Target (minor tail protein from an unclassified Bendigovirus, possibly a single domain): MTTTIRDAHAIRTALMNAYKPEINALKEALSARQAEGTEWTVTLELVAHGPAHSGVWDSHIQAKADNGEYIWFGNTMDGDLATSASDETGWIAAWYADDGECQLFTDPGSAYDTITKALDALV

Starting binder (a 117-residue nanobody): QVQLVESGGGLVQSGDSLRLSCTASGRGFDLYTIGWYRQAPGKRRELVADIKRNGSTNYADSVKGRFTISRDNTKDTVYLQMNSLKPEDTAVYYCNAFSPDEHRFYWGKGTQVTVSS

Structure prediction before any mutation:
């Protein structure tokens, strides 16, 4: 996002549009897992980064299971979503228990070329 | 948030030892998994070693038996002791921290290690 966009709603909308193919691919991959009795909700999450007045935001794609466990996905070395092609380093992911404890994460040095490959790497 | 500062890099001869340090600023250092990655020119950044909050360690096969990672939570510092250095260890070495609470990876700016034959 540019420094001229500080509205969280506008940032979220722009990122949802940019990552629609990845969000749809993730929804489709997780839909097959719903045959196992688990429902998944895919959202774009936006978190304030840095000092309160900076207007800088981190972003992730999140898949949340109905049991409260969730997975975060990002495609930069920092684990957030790239806002330009030069920041893309491949997909990484982290799996969290319902209490927020991280159970497993993919190695950021071994990032994957698709979000669904990052999902599969968590098994 | 955390800032990571690496130090201890330099030019050494094959067979020498070198000790890298990574000092973190910010609260919750003891909650992070801290790792060392390296990147040679034209190559992908690769994991060298990491150390989890509980002290368990993991090493790349190419450095097992030669490198040792350790952490000192009282100084917010992680060390990489590199013994029996080889020219193929030449790279920029980066410190990395994973913050589970922030869902975020942090990186240092790197320190150059050059091993001459």
């Amino acid at each position: 996002m540019t420094t001229t966009i500080r509205d969280a709603h506008a940032i979220r909308t722009a990122l949802m549009n940019a990552y629609k193919p990845e969000i749809n691919a993730l929804k489709e991959a997780l839909s097959a897992r719903q045959a196992e009795g688990t429902e998944w909700t895919v959202t774009l999450e936006l978190v304030a980064h840095g000092p309160a007045h900076s207007g800088v935001w981190d972003s992730h794609i999140q898949a949340k299971a109905d049991n409260g466990e969730y997975i975060w996905f990002g495609n930069t070395m920092d684990g957030d979503l790239a806002t330009s092609a030069s920041d893309e380093t491949g997909w990484i992911a982290a799996w969290y228990a319902d209490d927020g404890e991280c159970q497993l994460f993919t190695d950021p040095g071994s990032a994957y070329d698709t979000i669904t490959k990052a999902l599969d790497a968590l098994v | 948030q955390v800032q990571l500062v690496e130090s201890g890099g330099g030019l050494v001869q094959s067979g020498d030892s070198l000790r890298l340090s990574c000092t973190a600023s910010g609260r919750g250092f003891d909650l992070y998994t801290i790792g060392w990655y390296r990147q040679a020119p034209g190559k992908r950044r690769e994991l060298v070693a990491d150390i989890k909050r509980n002290g368990s360690t993991n090493y790349a096969d190419s450095v097992k038996g030669r490198f040792t990672i350790s952490r000192d939570n009282t100084k917010d510092t992680v060390y990489l002791q590199m013994n029996s250095l080889k020219p193929e260890d030449t790279a920029v070495y980066y410190c990395n921290a994973f913050s589970p609470d922030e869902h975020r990876f942090y990186w240092g700016k790197g320190t150059q290690v050059t091993v001459s034959s």

The site comprised target strands bearing H60, W72, I92, Y96 and F105, and loops bearing H49, M77, D78 and P108. The binder engaged it through CDR3 and framework residues Y37, R44, R45 and W107. All structures and binding effects here came from computation, not experiment. Each chain is numbered sequentially, not by an antibody scheme. Mutations always refer to the binder, and each variant was built on and compared with the incumbent, the best design so far.

Variant 1 was P100L+R104K, in CDR3. The backbone of P100 had hydrogen-bonded to target Y96, while R104 lay against target H49 and formed salt bridges with target D58, D78 and D80. The pair was computed to be strongly unfavorable, and no reliable binding pose emerged. Losing proline's rigidity or arginine's broad charged group may have mattered.

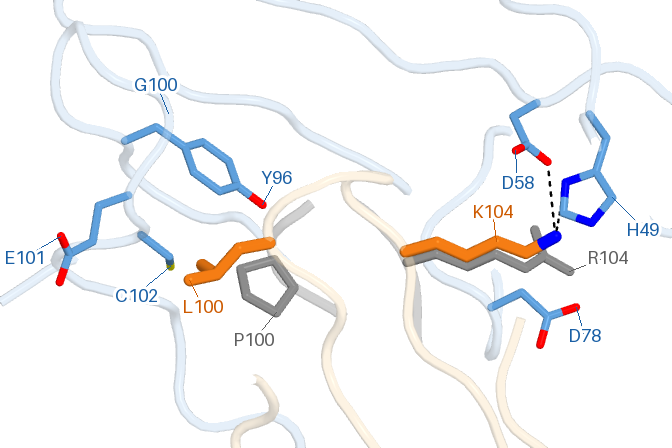
R104K and P100L near target D58, D78 and Y96, with old side chains gray, new ones orange and target residues blue. In every panel, a dashed line is a polar contact in that particular model; the text goes by what most predictions agree on, which may be fewer bonds.

Variant 2 carried R53I+F98L+P100Q. R53, in CDR2, had no stable contact; F98, in CDR3, rested on target C102 and F105; and P100 bonded to target Y96. Computed binding went down sharply. The complex could not be modelled with confidence, leaving the cause open, although leucine offers less surface than the ring it replaced.

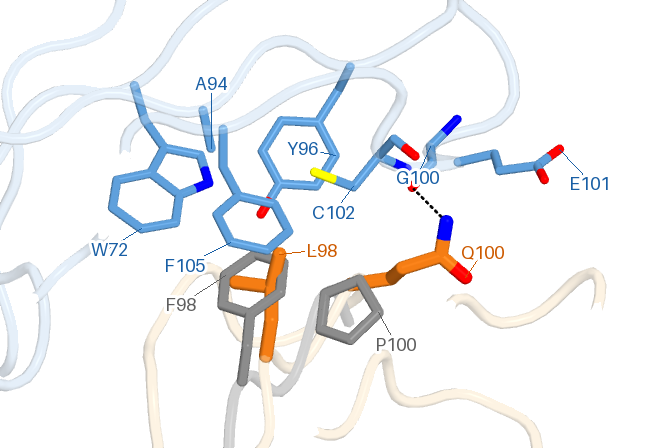
F98L and P100Q near target Y96, C102 and F105.

Variant 3, T33M+F98V+P100Y, altered the same CDR3 positions along with T33, a CDR1 residue without a steady partner. The set was computed to be highly unfavorable and gave no dependable pose. Valine may have been too small to reach target F105, but the effects could not be separated.

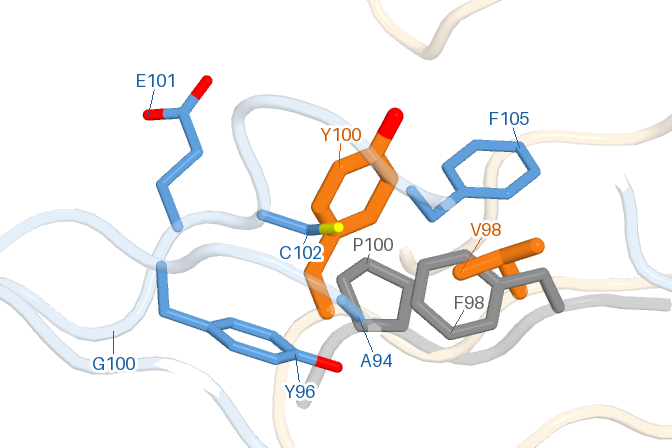
P100Y and F98V near target Y96, C102 and F105.

Variant 4 combined K52R in CDR2 with E102L+H103M in CDR3. Neither K52 nor E102 had a lasting contact. H103 lay against target Y70, W72 and Y96, hydrogen-bonding to Y70 and, through its backbone, to target H60. Computed binding went up, making this the incumbent. M103 kept the backbone bond and nestled among target H60, W72, F73, I92, A93 and A94. L102 added a backbone bond to target H60, R52 grazed target Q103, and binder Y37 traded its hydrogen bond to target D107 for simple contact. Flexible methionine plausibly suited this largely hydrophobic pocket, though the credit belonged to the set.

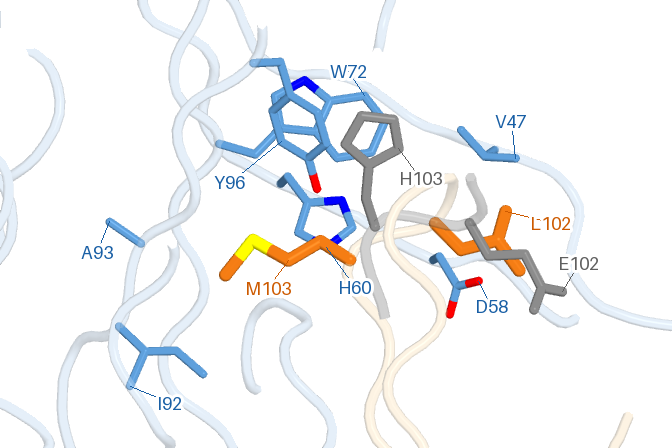
H103M and E102L near target H60, W72, I92 and A93.

Variant 5 introduced L102Y+M103V+F105W. L102 and M103 had both bonded to target H60, with M103 occupying the pocket. Binder F105, also in CDR3, shared a backbone hydrogen bond with target D78 and contacted target G79, I92, F105 and P108. The combination was computed to be very unfavorable, with no trustworthy pose. Valine may have underfilled one space while tryptophan crowded another.

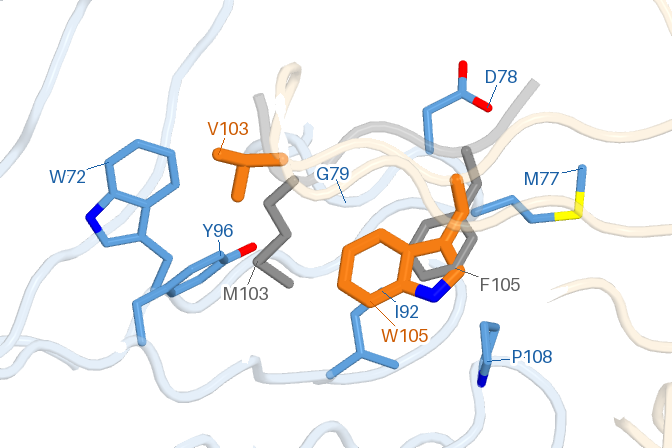
F105W and M103V near target W72, D78, I92 and P108.

Variant 6 was T33V+N58K. T33 only brushed target F105, and N58, in CDR2, had no steady contact. The pair was computed to be favorable and was carried forward. V33 now rested on target F105, while K58 remained unengaged. Replacing a hydroxyl with a methyl beside an aromatic ring probably helped, although it was not tested alone.

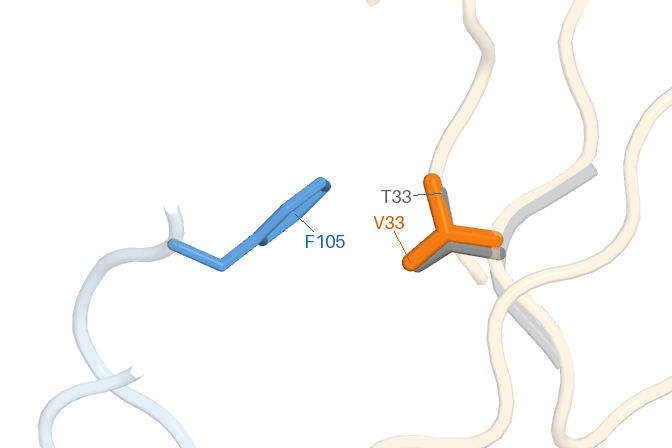
T33V beside target F105.

Variant 7, L102V+F105T+Y106D, changed the residue bonded to target H60, the ring lying between target I92 and P108, and a CDR3 tyrosine that skimmed target H49. Computed binding went far down, and the pose became uncertain. Removing aromatic surface and adding an acid near an acidic site were both plausible causes.

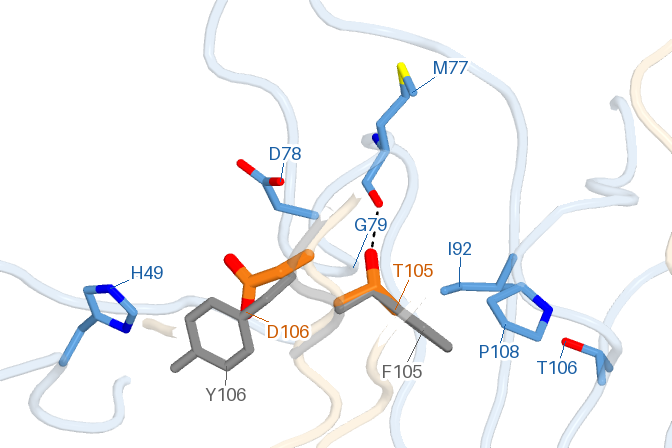
F105T and Y106D near target H49, D78, I92 and P108.

Variant 8 made the single CDR3 mutation D101E, where the aspartate had scarcely reached target W72. Computed binding was essentially unchanged, and the incumbent stayed. Glutamate was equally peripheral, which likely explained the tolerance; binder R44 lost a hydrogen bond to the backbone of target A111.

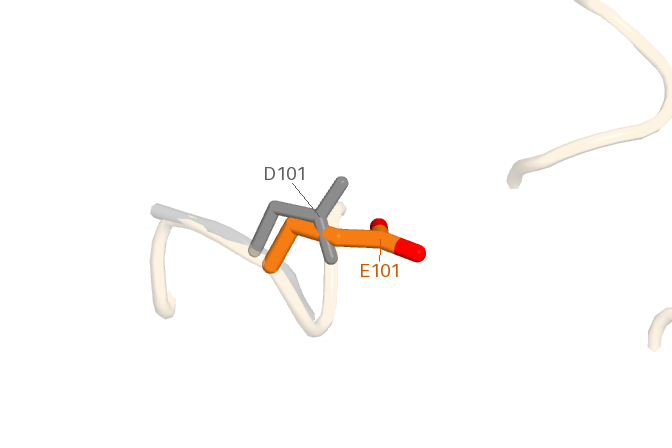
D101E, with no target residue close enough to draw.

Variant 9 was I34L, at a CDR1 position with no regular target contact. Computed binding went up, and the mutation was kept. L34 also stayed clear of the target, so contacts did not explain the gain; an effect on the nanobody's internal packing was possible.

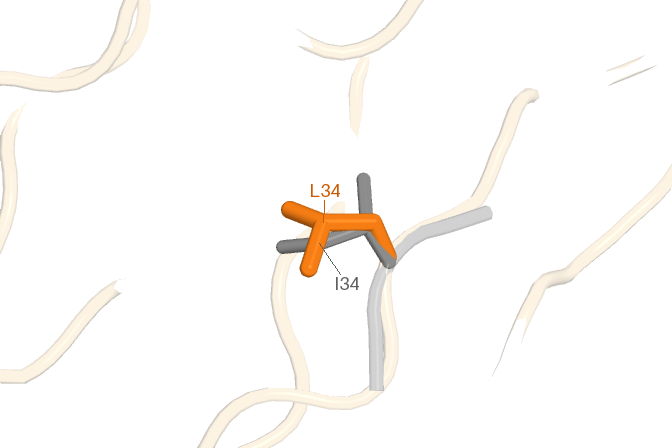
I34L, with no target residue within drawing range.

Variant 10 carried F98W+L102I+M103E. F98 had leaned on target F105, L102 by now only skimmed target D58, H60 and W72, and M103 filled the pocket. These mutations were computed to be strongly unfavorable, and no credible pose resulted. Burying a carboxylate in a hydrophobic pocket would be costly, though the other changes may have contributed.

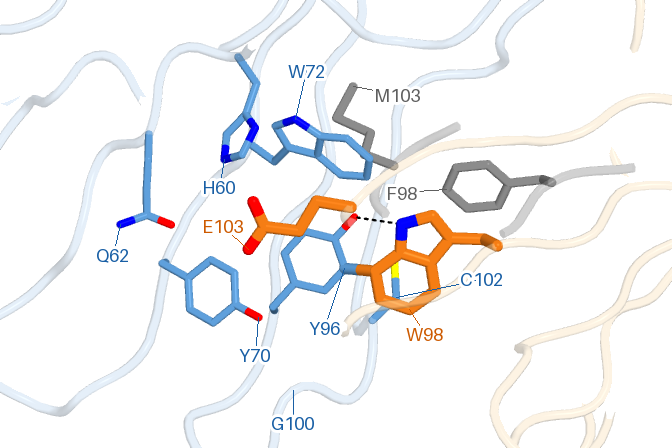
M103E and F98W near target H60, Y70, W72 and Y96.

Variant 11 was F98W+P100G+F105N. F98 had contacted target F105, P100 target Y96 and C102, and binder F105 the patch around target D78, I92 and P108. A large drop in computed binding followed, again without a reliable pose. Glycine may have loosened the loop, and asparagine could hardly replace a phenyl ring's nonpolar surface.

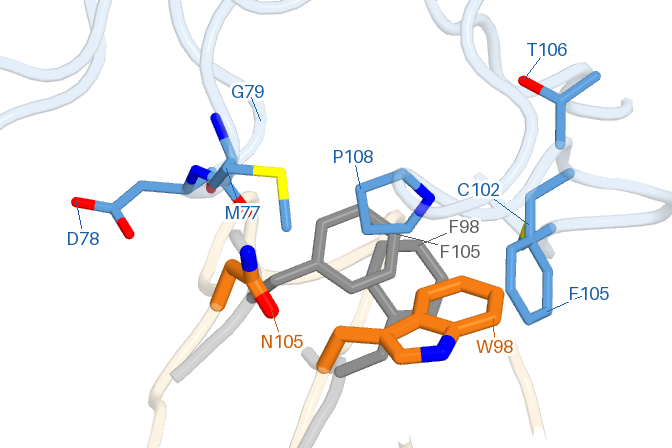
F105N and F98W overlaid on the incumbent's pose, near target D78, F105 and P108.

Variant 12 applied D101E to the current incumbent, in which D101 lightly brushed target W72 and G100. The mutation was computed to be neutral and was not retained. E101 still grazed target W72, and binder R52 gained contact with target F105. Side-chain length seemed to matter little at this edge.

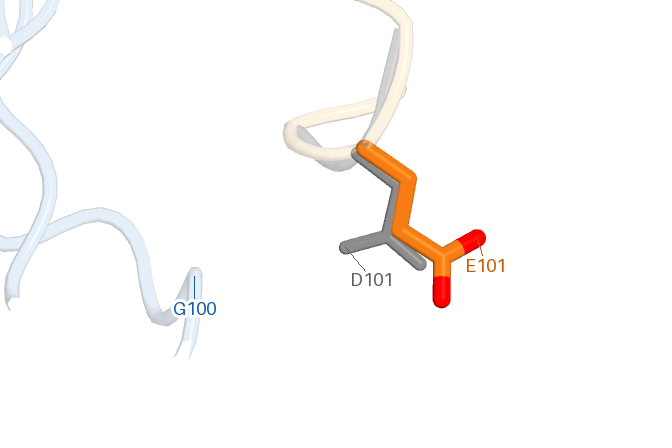
D101E near target G100.

Variant 13 was R104L. The arginine had lain against target H49 and formed salt bridges with target D58 and D78. Computed binding went down steeply. Leucine merely touched target D58, binder Y37 lost contact with target D107, and binder F98 regained target C102. The acidic patch had probably been left without a polar partner.

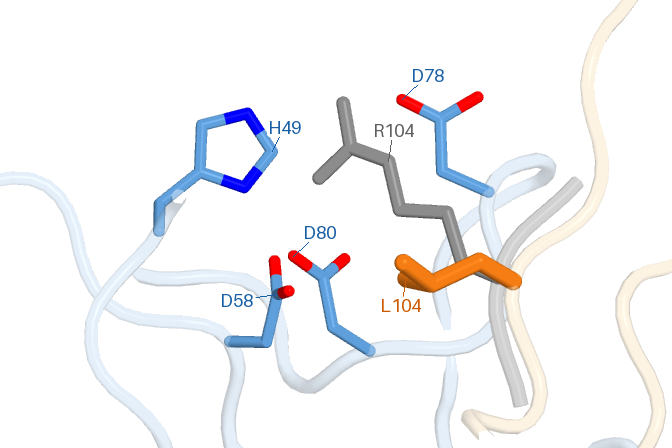
R104L among target H49, D58, D78 and D80.

Variant 14 combined P100E+D101E+R104H. P100 had contacted target Y96 and C102, D101 was peripheral, and R104 paired with target D58 and D78. The set was computed to be favorable and became the incumbent. E100 preserved proline's contacts, including the backbone bond, and E101 stayed marginal. H104 lay against target H49 and hydrogen-bonded to target D58, while binder R52 settled against target F105. Thus neither proline nor the salt bridges were indispensable, and a hydrogen bond apparently sufficed at position 104. The source of the gain was not isolated.

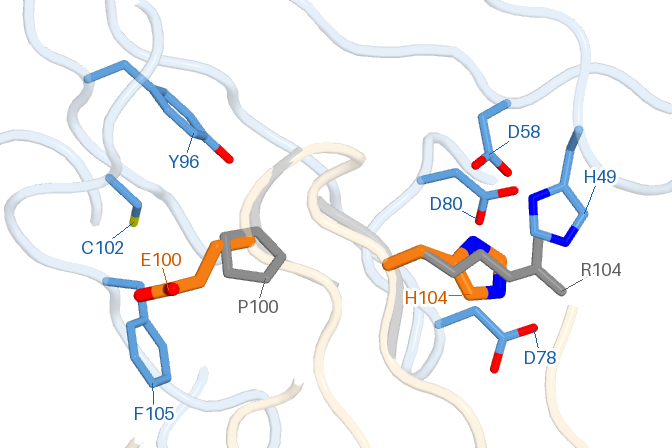
R104H and P100E near target H49, D58, Y96 and C102.

Variant 15 was E101D+M103L+H104R. E101 had grazed target W72, M103 filled the pocket, and H104 engaged target H49 and D58. Computed binding went down substantially. R104 formed salt bridges with target D58 and D80, and L103 gained a backbone bond to target Y96 but lost target I92 and A93. Binder V33 and L47 also parted from target F105 and D107, respectively. Since earlier incumbents had carried D101 and R104, poorer pocket filling was the likeliest cause.

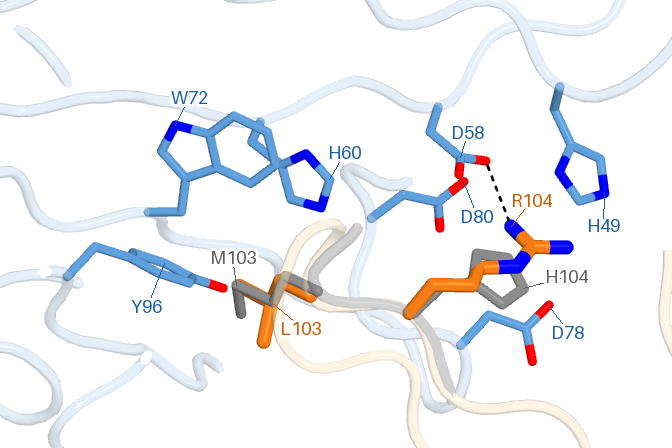
M103L and H104R near target H49, D58, H60 and W72.

Variant 16 changed only the pocket methionine, which reached from target H60 and W72 to I92 and A94. M103I was computed to be markedly unfavorable. Isoleucine kept target H60 and W72 and touched Y96, but lost F73, I92, A93 and A94. A shorter, branched side chain apparently could not reach as far.

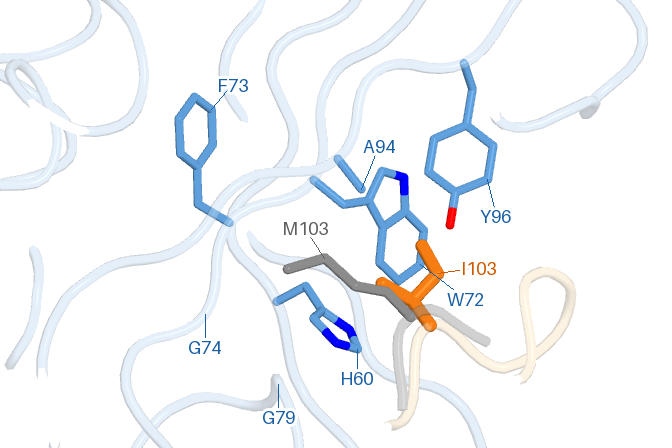
M103I near target H60, W72, F73, A94 and Y96.

Variant 17 was F98Y, at the ring resting on target F105. Computed binding went down by a wide margin. Tyrosine kept that contact, but binder F105 lost its own contact with target F105. The added hydroxyl may have disturbed this aromatic cluster.

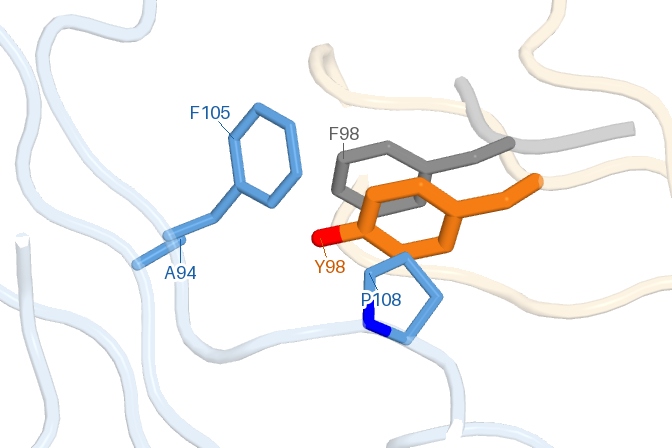
F98Y near target A94, F105 and P108.

The best design was variant 14, with a confidently modelled interface and predicted binding far better than at the start. It carried T33V+I34L+K52R+N58K+P100E+D101E+E102L+H103M+R104H.

Final binder: QVQLVESGGGLVQSGDSLRLSCTASGRGFDLYVLGWYRQAPGKRRELVADIRRNGSTKYADSVKGRFTISRDNTKDTVYLQMNSLKPEDTAVYYCNAFSEELMHFYWGKGTQVTVSS

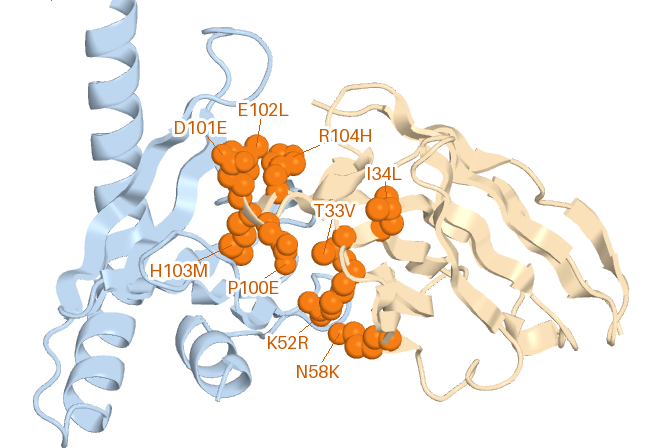
The final complex, with the target pale blue, the binder pale orange and mutated side chains as orange spheres.

Overall, the predictions favored a long, unbranched, nonpolar residue at binder position 103, with methionine reaching from target W72 to I92 and A93. At 104 they favored a hydrogen-bond donor facing target D58, such as histidine or arginine. They favored phenylalanine at binder 98 and 105, around target F105, although 105 was never changed alone. Binder V33 and R52 bordered that cluster, backbone bonds from binder 100, 103 and 105 held CDR3 to target Y96, H60 and D78, and the untested framework residues Y37, R45 and W107 covered target M77 and P108. Position 101 accepted either acid, and leucine was preferred to isoleucine at 34. The clearest changes to avoid, by these predictions, were isoleucine at 103, leucine at 104 and tyrosine at 98.